The target is a type II toxin-antitoxin system RelE/ParE family toxin from Streptacidiphilus.

Target sequence: MSRRLRRRPAQIRFTESARKQVDALTDAEEVRRLDRALNELAIDPEMGVPTRFPLIRDYRNDAEGVRVIYSVSVLRSAILVAYVEA

Starting minibinder sequence: MKITIFTVIIKGKNYLIVIAEDDETGKYFVFIFEISDDGDDDVDEALHAFVANSFEEAVEKAISLLQ

Predicted starting complex, target first:
Amino acid sequence: MSRRLRRRPAQIRFTESARKQVDALTDAEEVRRLDRALNELAIDPEMGVPTRFPLIRDYRNDAEGVRVIYSVSVLRSAILVAYVEA
Amino acid sequence: MKITIFTVIIKGKNYLIVIAEDDETGKYFVFIFEISDDGDDDVDEALHAFVANSFEEAVEKAISLLQ
Repeated sequence: MSRRLRRRPAQIRFTESARKQVDALTDAEEVRRLDRALNELAIDPEMGVPTRFPLIRDYRNDAEGVRVIYSVSVLRSAILVAYVEA
Repeated sequence: MKITIFTVIIKGKNYLIVIAEDDETGKYFVFIFEISDDGDDDVDEALHAFVANSFEEAVEKAISLLQ
């Protein structure tokens, strides 16, 4: 793989409420599990299961107890996180 | 998730309000998009998004944010 063919990760933005949820996480393990999920979503924004409105997706990793509800821009260049569980 | 979608016109602009009711949490995930006459390939992000605890709250806050 050459650096010219690498797809750029999506930009991740948070709503006010989602940012508060992230800031409320004090357990280092919870923070690390969420960070892994967000990094995966940045690389592959379509990883979450689409809702009936396809730009809104529901990412789940039950083994790690992580859930992220987010929207994806049409070009998959950005995601807006509206809700997290970790 | 149960999805409700409707359009509103405020100050001459068209908005799409998408309300996703999550049966697991009882929360409503709200996403608001501006509908444009011209498509823009790179910028079709939600204008606003938030979480509400009832459908009525979701609608009221969505309208409030657009005024």

All structures and binding outcomes described here are computed predictions rather than measurements.

## Candidate 1

The binder receives aspartate in place of Met1, phenylalanine in place of Ile3 and tryptophan in place of Glu24. Originally, Met1 rests against target Asp58 and Ile69, Ile3 against target Thr51 and Arg52, and Glu24 forms salt bridges with target Arg60 and Arg67. If tested, this candidate is predicted to come out far behind the starting design, which remains the current lead. No reliable bound arrangement emerges. Lost charge pairing and a new carboxylate near target Asp58 are both plausible causes.

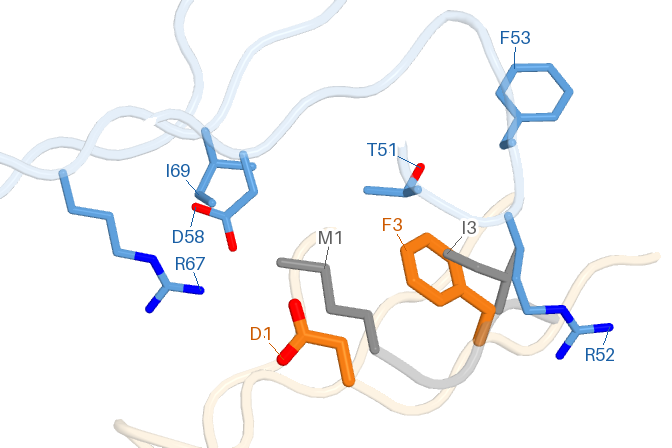
Phenylalanine in place of Ile3 and aspartate in place of Met1, with old side chains gray, new ones orange and target residues, including Arg52 and Asp58, blue. In every panel, a dashed line is a polar contact in that particular model; only those that persist from model to model count as bonds in the text.

## Candidate 2

Glutamine stands in place of Phe31 and tyrosine in place of Glu45. Phe31, on the third strand, sits among target Ile56, Tyr70, Ser71 and Ala82, while Glu45 pairs with target Arg13 and touches Ala78. Predicted affinity worsens greatly. The binder cannot be placed with confidence, perhaps because an amide suits the largely hydrophobic patch poorly and tyrosine cannot supply the salt bridge.

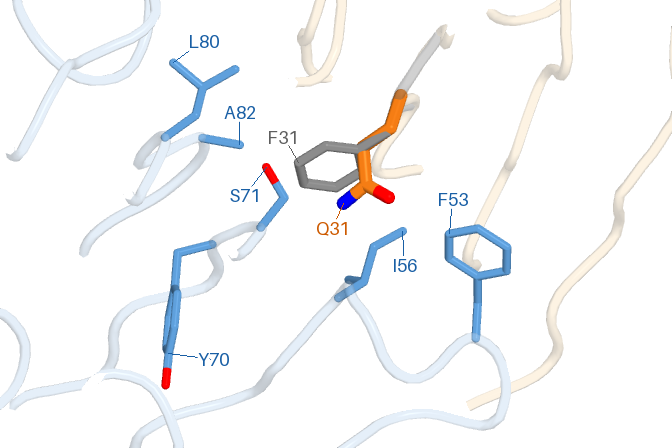
Glutamine in place of Phe31, overlaid on the earlier pose near target Ile56, Tyr70 and Ala82.

## Candidate 3

This candidate has isoleucine in place of Met1, aspartate in place of Glu45 and methionine in place of Ala49. Met1 meets target Asp58 and Ile69, Glu45 pairs with target Arg13, and Ala49 grazes target Thr15 and Leu80. Grafting these replacements onto the current lead greatly loosens its predicted grip. The resulting complex is too uncertain to interpret, although aspartate may reach less well and methionine may crowd the interface.

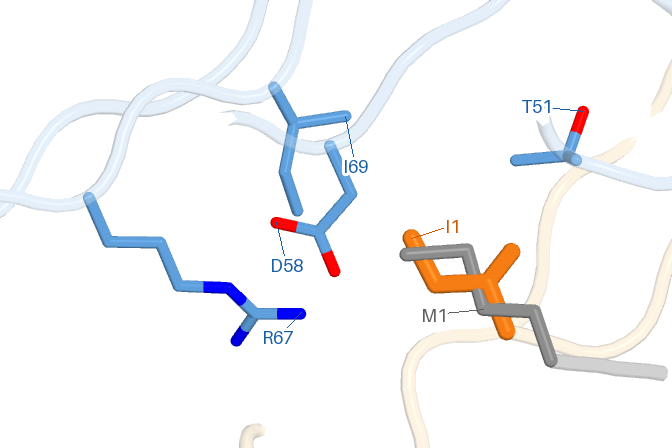
Isoleucine in place of Met1, near target Asp58 and Ile69.

## Candidate 4

Methionine in place of Phe31 accompanies phenylalanine in place of Asp42 and asparagine in place of Asp44. Phe31 occupies the patch around target Tyr70; in the binder loop, Asp42 has no stable partner and Asp44 touches target Val74. Placed in the current lead, these replacements shift predicted binding very unfavorably. No dependable pose results, which may mean that a flexible hydrophobic chain cannot substitute for the ring, though the loop changes could also be responsible.

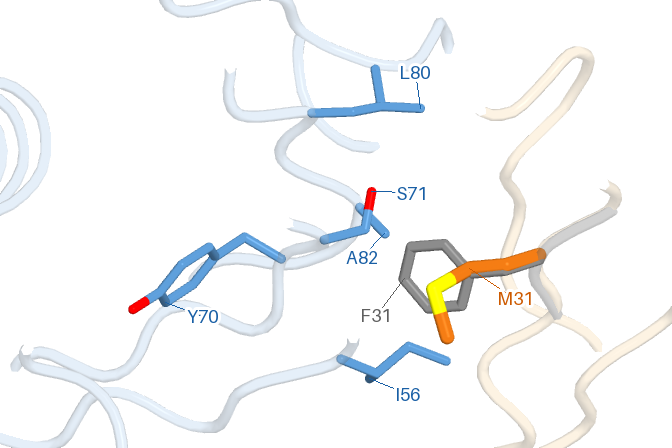
Methionine in place of Phe31, overlaid on the earlier pose near target Ile56 and Tyr70.

## Candidate 5

The binder takes lysine in place of Phe29, leucine in place of Phe31 and tyrosine in place of Glu45. Phe29 lies against target Ile69 and Tyr83, Phe31 covers the neighboring patch, and Glu45 pairs with target Arg13. If tested, the combination is expected to fall far behind the current lead. Its binding mode is unresolved, plausibly because aromatic packing and a salt bridge are removed together.

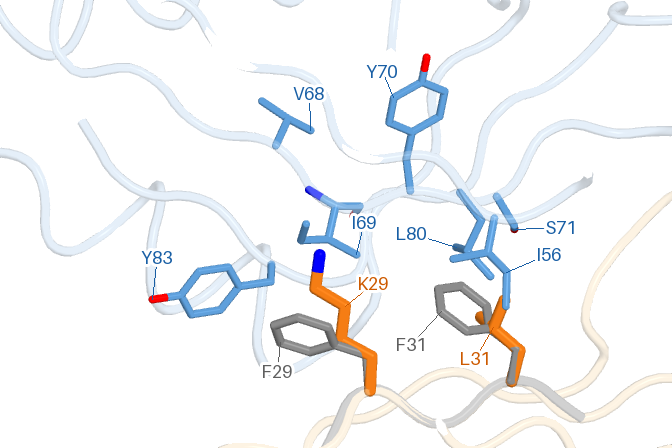
Leucine in place of Phe31 and lysine in place of Phe29, overlaid on the earlier pose near target Ile69, Tyr70 and Tyr83.

## Candidate 6

Lysine in place of Ile9 and valine in place of Ile10 join tyrosine in place of Phe33. Neither isoleucine has a lasting target contact, whereas Phe33, on the third strand, leans on target Phe53. Predicted affinity improves, and this candidate becomes the current lead. Tyr33 keeps the ring contact and adds a hydrogen bond to target Ser71, while Lys9 and Val10 stay outside the interface. The hydroxyl is the likeliest explanation, although its effect is not isolated.

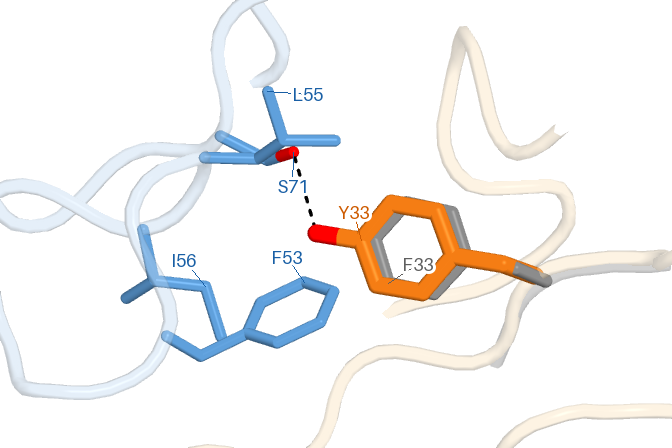
Tyrosine in place of Phe33, near target Phe53 and Ser71.

## Candidate 7

The replacements are valine in place of Ile32, isoleucine in place of Val43 and aspartate in place of Asn53. Only loop residue Val43 consistently touches the target, at Leu55. Grafting them onto the current lead loosens its predicted grip. Ile43 still meets target Leu55 and the others gain no partner, so the contacts do not explain the decline.

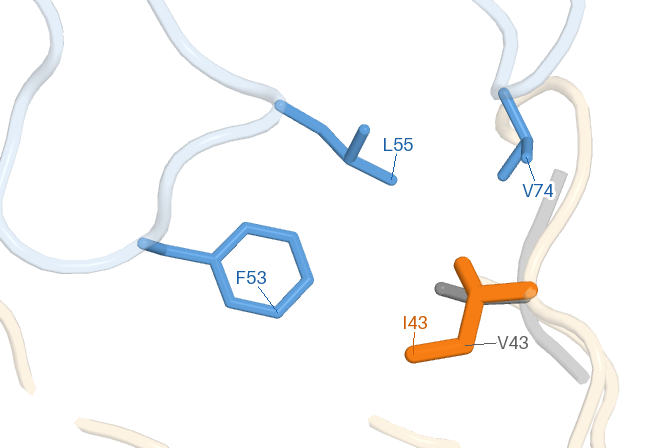
Isoleucine in place of Val43, near target Leu55.

## Candidate 8

Tyrosine stands in place of Ile5, and tryptophan in place of both Glu24 and Asp44. In the current lead, Ile5 contacts target Phe53, Glu24 pairs with target Arg60, and Asp44 brushes target Leu55, Ser73 and Val74. Together, the replacements shift predicted binding very unfavorably.

Trp44 lies against target Leu55 and Val74, with a backbone hydrogen bond to the latter, and binder Glu45 moves from target Ala78 to Ser73. However, Tyr5 disengages and Trp24 only skims target Arg67. The losses, notably the salt bridge, appear to outweigh the new loop contacts.

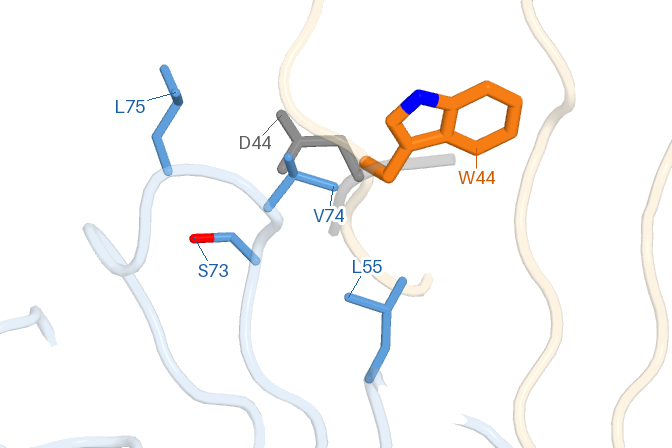
Tryptophan in place of Asp44, near target Leu55 and Val74.

## Candidate 9

Lysine in place of Ile5 is combined with threonine in place of Asp44. Ile5, on the first strand, rests on target Phe53, and Asp44 lightly touches the region around target Val74. If tested, this pair is predicted to come out ahead, and it is carried into the current lead. Thr44 forms a main-chain hydrogen bond with the backbone of target Val74, while Lys5 only grazes target Phe53 and binder Glu45 leaves target Ala78. Threonine favors extended conformations and may support the backbone pairing enough to offset the lost packing.

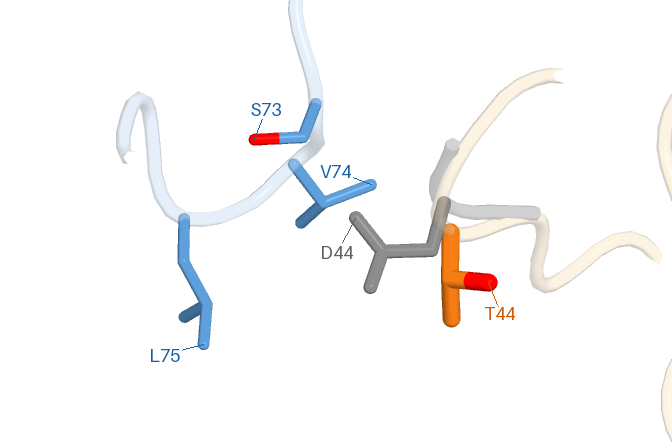
Threonine in place of Asp44, near target Ser73 and Val74.

## Candidate 10

This candidate carries glycine in place of Phe31, phenylalanine in place of Tyr33 and proline in place of Val51. Phe31 fills the patch around target Tyr70, Tyr33 engages target Phe53 and Ser71, and Val51 skims target Ser17, Ala82 and Tyr83. Computed affinity falls sharply. No trustworthy complex is obtained. The missing ring and hydroxyl could each contribute, as could the tendency of glycine and proline to destabilize strands.

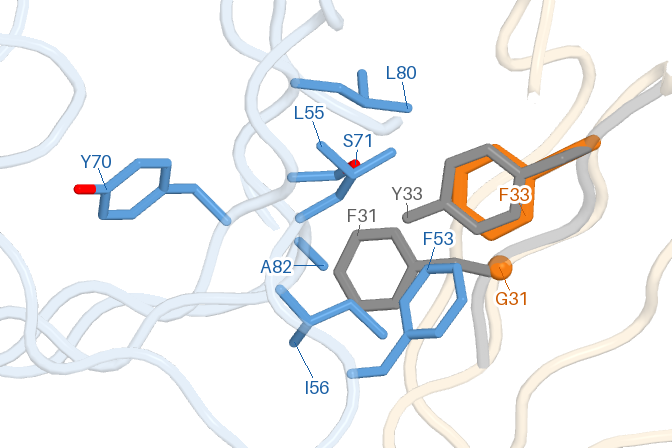
Phenylalanine in place of Tyr33 and glycine in place of Phe31, overlaid on the earlier pose near target Phe53, Tyr70 and Ser71.

## Candidate 11

The binder receives leucine in place of Val18, methionine in place of Lys27 and isoleucine in place of Phe29. Val18 contacts target Phe53 and Ile56, Lys27 meets target Tyr83, and Phe29 spans target Ile69 and Tyr83. Grafting this set onto the current lead greatly weakens its modelled grip. Each new side chain keeps the same partners, although binder Met1 loses target Asp58. The contacts explain little, and a poorer match in shape is one possibility.

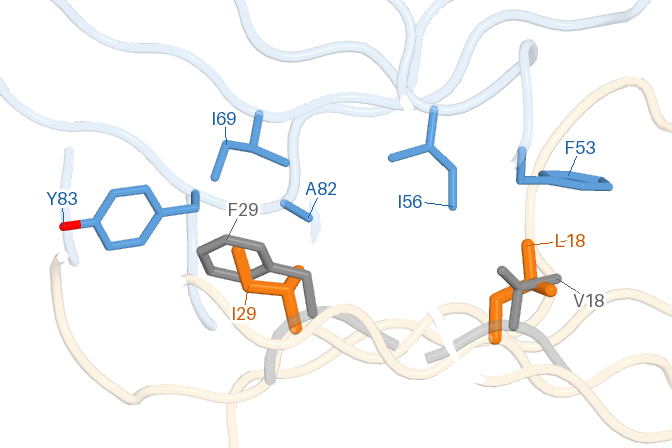
Isoleucine in place of Phe29 and leucine in place of Val18, near target Phe53, Ile56, Ile69 and Tyr83.

## Candidate 12

Leucine stands in place of Asp22 and valine in place of Glu24. Asp22, on the second strand, forms a salt bridge with target Arg67, and Glu24, in the following loop, with target Arg60 and Arg67. Placed in the current lead, the pair shifts predicted binding very unfavorably. The binder has no well-defined position, consistent with these arginines needing acidic partners.

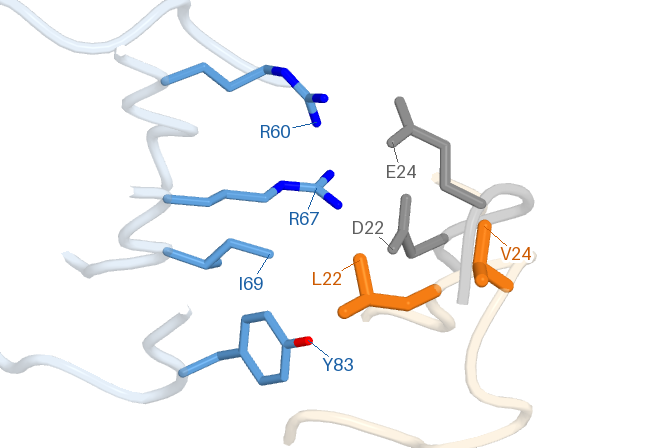
Leucine in place of Asp22 and valine in place of Glu24, near target Arg60 and Arg67.

## Candidate 13

Glutamate in place of Ile3 accompanies isoleucine in place of Lys27. Ile3 lies along target Thr51 and Arg52, and Lys27 along target Tyr83. If tested, this candidate is expected to finish far behind the current lead. Both positions keep their packing, and Glu3 adds hydrogen bonds to target Thr51 and the Arg52 backbone, but binder Glu24 loses target Arg67. The new bonds may not repay that loss or the cost of stripping water from a carboxylate.

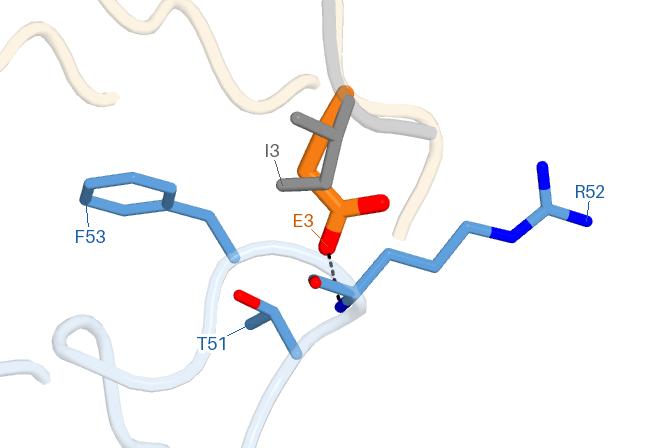
Glutamate in place of Ile3, near target Thr51 and Arg52.

## Candidate 14

Glutamine appears in place of both Glu24, which pairs with target Arg60 and Arg67, and Phe29, which covers target Ile69 and Tyr83. Predicted affinity worsens greatly. The bound arrangement is uncertain, probably because a neutral amide offers neither the charge of glutamate nor the broad nonpolar face of phenylalanine.

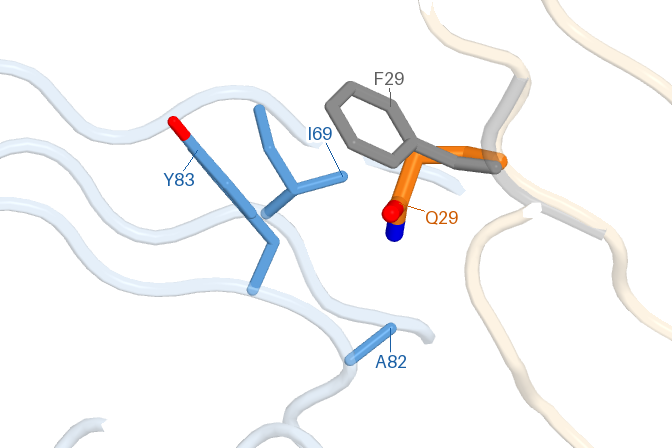
Glutamine in place of Phe29, overlaid on the earlier pose near target Ile69 and Tyr83.

## Candidate 15

The binder takes glycine in place of Val18 and tryptophan in place of His48. Val18, on the second strand, meets target Phe53 and Ile56, and His48 brushes target Leu80. Grafting both onto the current lead loosens its predicted grip. Gly18 loses contact and Trp48 remains marginal, although binder Lys5 settles against target Phe53. A gap left by the missing valine side chain is a likely cause.

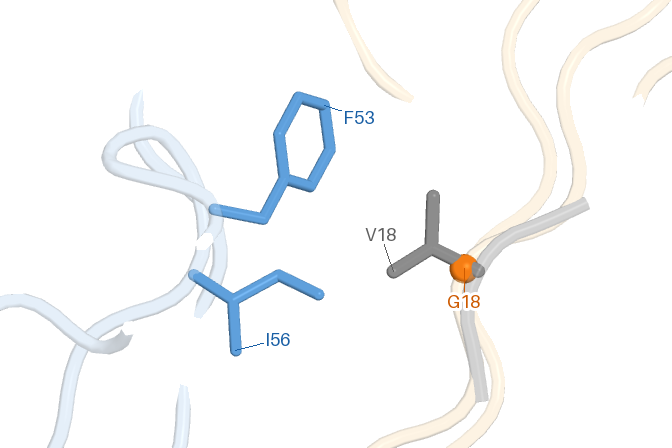
Glycine in place of Val18, near target Phe53 and Ile56.

## Candidate 16

The replacements are valine in place of Ile3, proline in place of Val18 and aspartate in place of Phe50. Ile3 touches target Thr51 and Arg52, Val18 touches target Phe53 and Ile56, and Phe50, on the fourth strand, has no stable partner. Placed in the current lead, they shift predicted binding favorably, and all are retained.

Val3 now meets target Arg52 and Phe53, Pro18 preserves the valine's contacts, and Asp50 hydrogen-bonds to target Ser17. Binder Lys5 also closes on target Phe53, while Glu24 releases target Arg67. Fuller enclosure of the target ring and the new polar contact may both help.

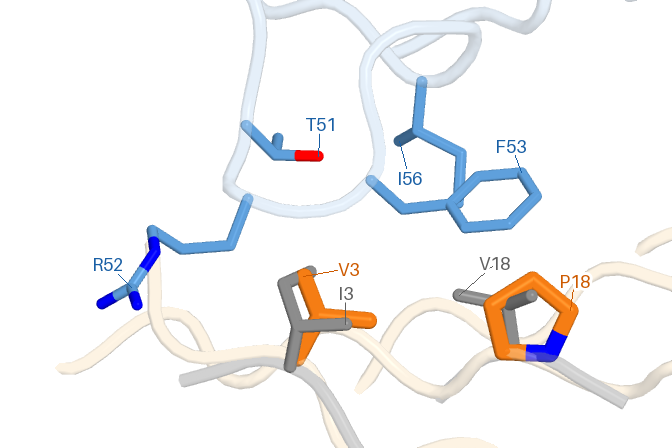
Valine in place of Ile3 and proline in place of Val18, near target Arg52, Phe53 and Ile56.

## Candidate 17

Serine in place of Asp40 joins isoleucine in place of Leu47 and alanine in place of His48. Loop residue Asp40 has no lasting target contact, Leu47 grazes target Arg13 and Leu80, and His48 grazes the same leucine. Predicted affinity is roughly maintained, and the current lead stays. These positions remain peripheral, which probably explains their tolerance, although binder Phe31 gains contact with target Ile69.

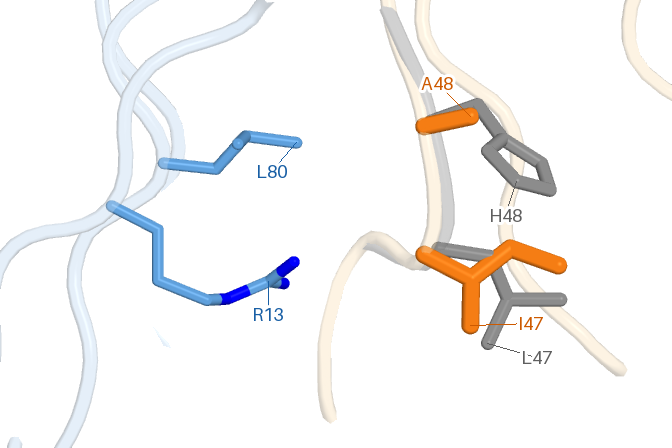
Isoleucine in place of Leu47 and alanine in place of His48, near target Arg13 and Leu80.

## Candidate 18

Alanine stands in place of Ser36, a loop residue without a stable target partner, and isoleucine in place of Leu47, which skims target Arg13 and Leu80. Grafting them onto the current lead leaves its predicted grip essentially unchanged, and neither is kept. Ala36 stays uninvolved and Ile47 marginal, while binder Phe31 again reaches target Ile69 without evident benefit.

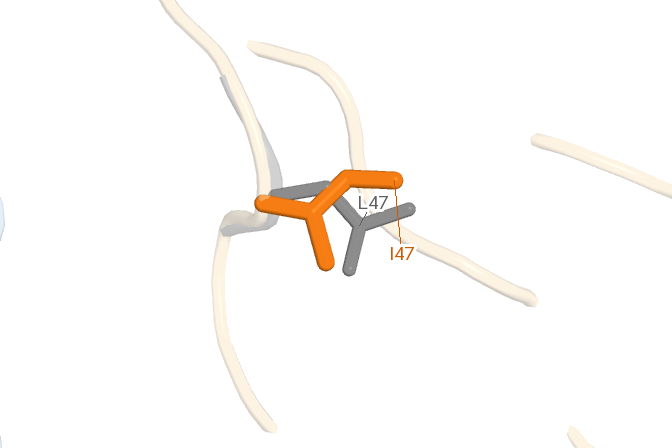
Isoleucine in place of Leu47 in the binder.

## The resulting design

Candidate 16 is the best design overall, with predicted binding far better than that of the start. It accumulates Val3, Lys5, Lys9, Val10, Pro18, Tyr33, Thr44 and Asp50.

Final sequence: MKVTKFTVKVKGKNYLIPIAEDDETGKYFVFIYEISDDGDDDVTEALHADVANSFEEAVEKAISLLQ

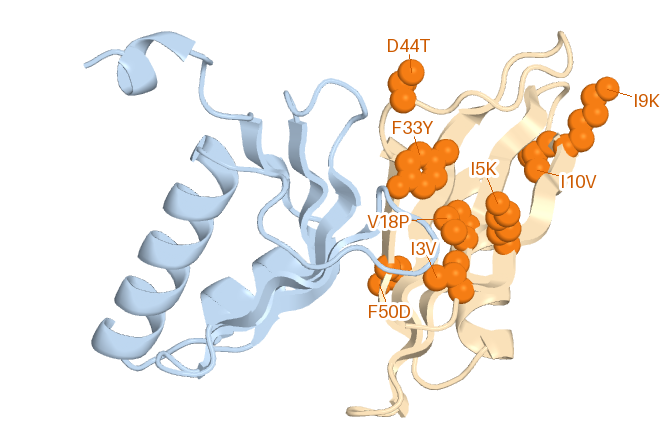
The whole final complex, with the target pale blue, the binder pale orange and side chains that differ from the start as orange spheres.

The predictions favor an aromatic third strand, with Phe29 against target Ile69 and Tyr83, Phe31 among target Ile56, Tyr70, Ser71 and Ala82, and Tyr33 lying on target Phe53 and Leu55 while hydrogen-bonding to Ser71. Target Phe53 is further enclosed by nonpolar surface from binder Val3, Leu16 and Pro18, along with Lys5. Binder Lys27 and Val51 add packing against target Tyr83.

Around this center, the predictions favor acids at binder positions 22, 24 and 45, facing target Arg67, Arg60 and Arg13 respectively. They also favor a small residue such as threonine at 44, paired with the backbone of target Val74, and a hydrogen-bond acceptor at 50 for target Ser17.

Because replacements come in groups, these individual preferences remain inferences. Positions 36, 40, 47 and 48 appear to tolerate modest changes. The predictions disfavor designs that remove the rings at 29 or 31, neutralize the acids facing the arginines or strip the side chain from 18, and added bulk elsewhere does not appear to compensate.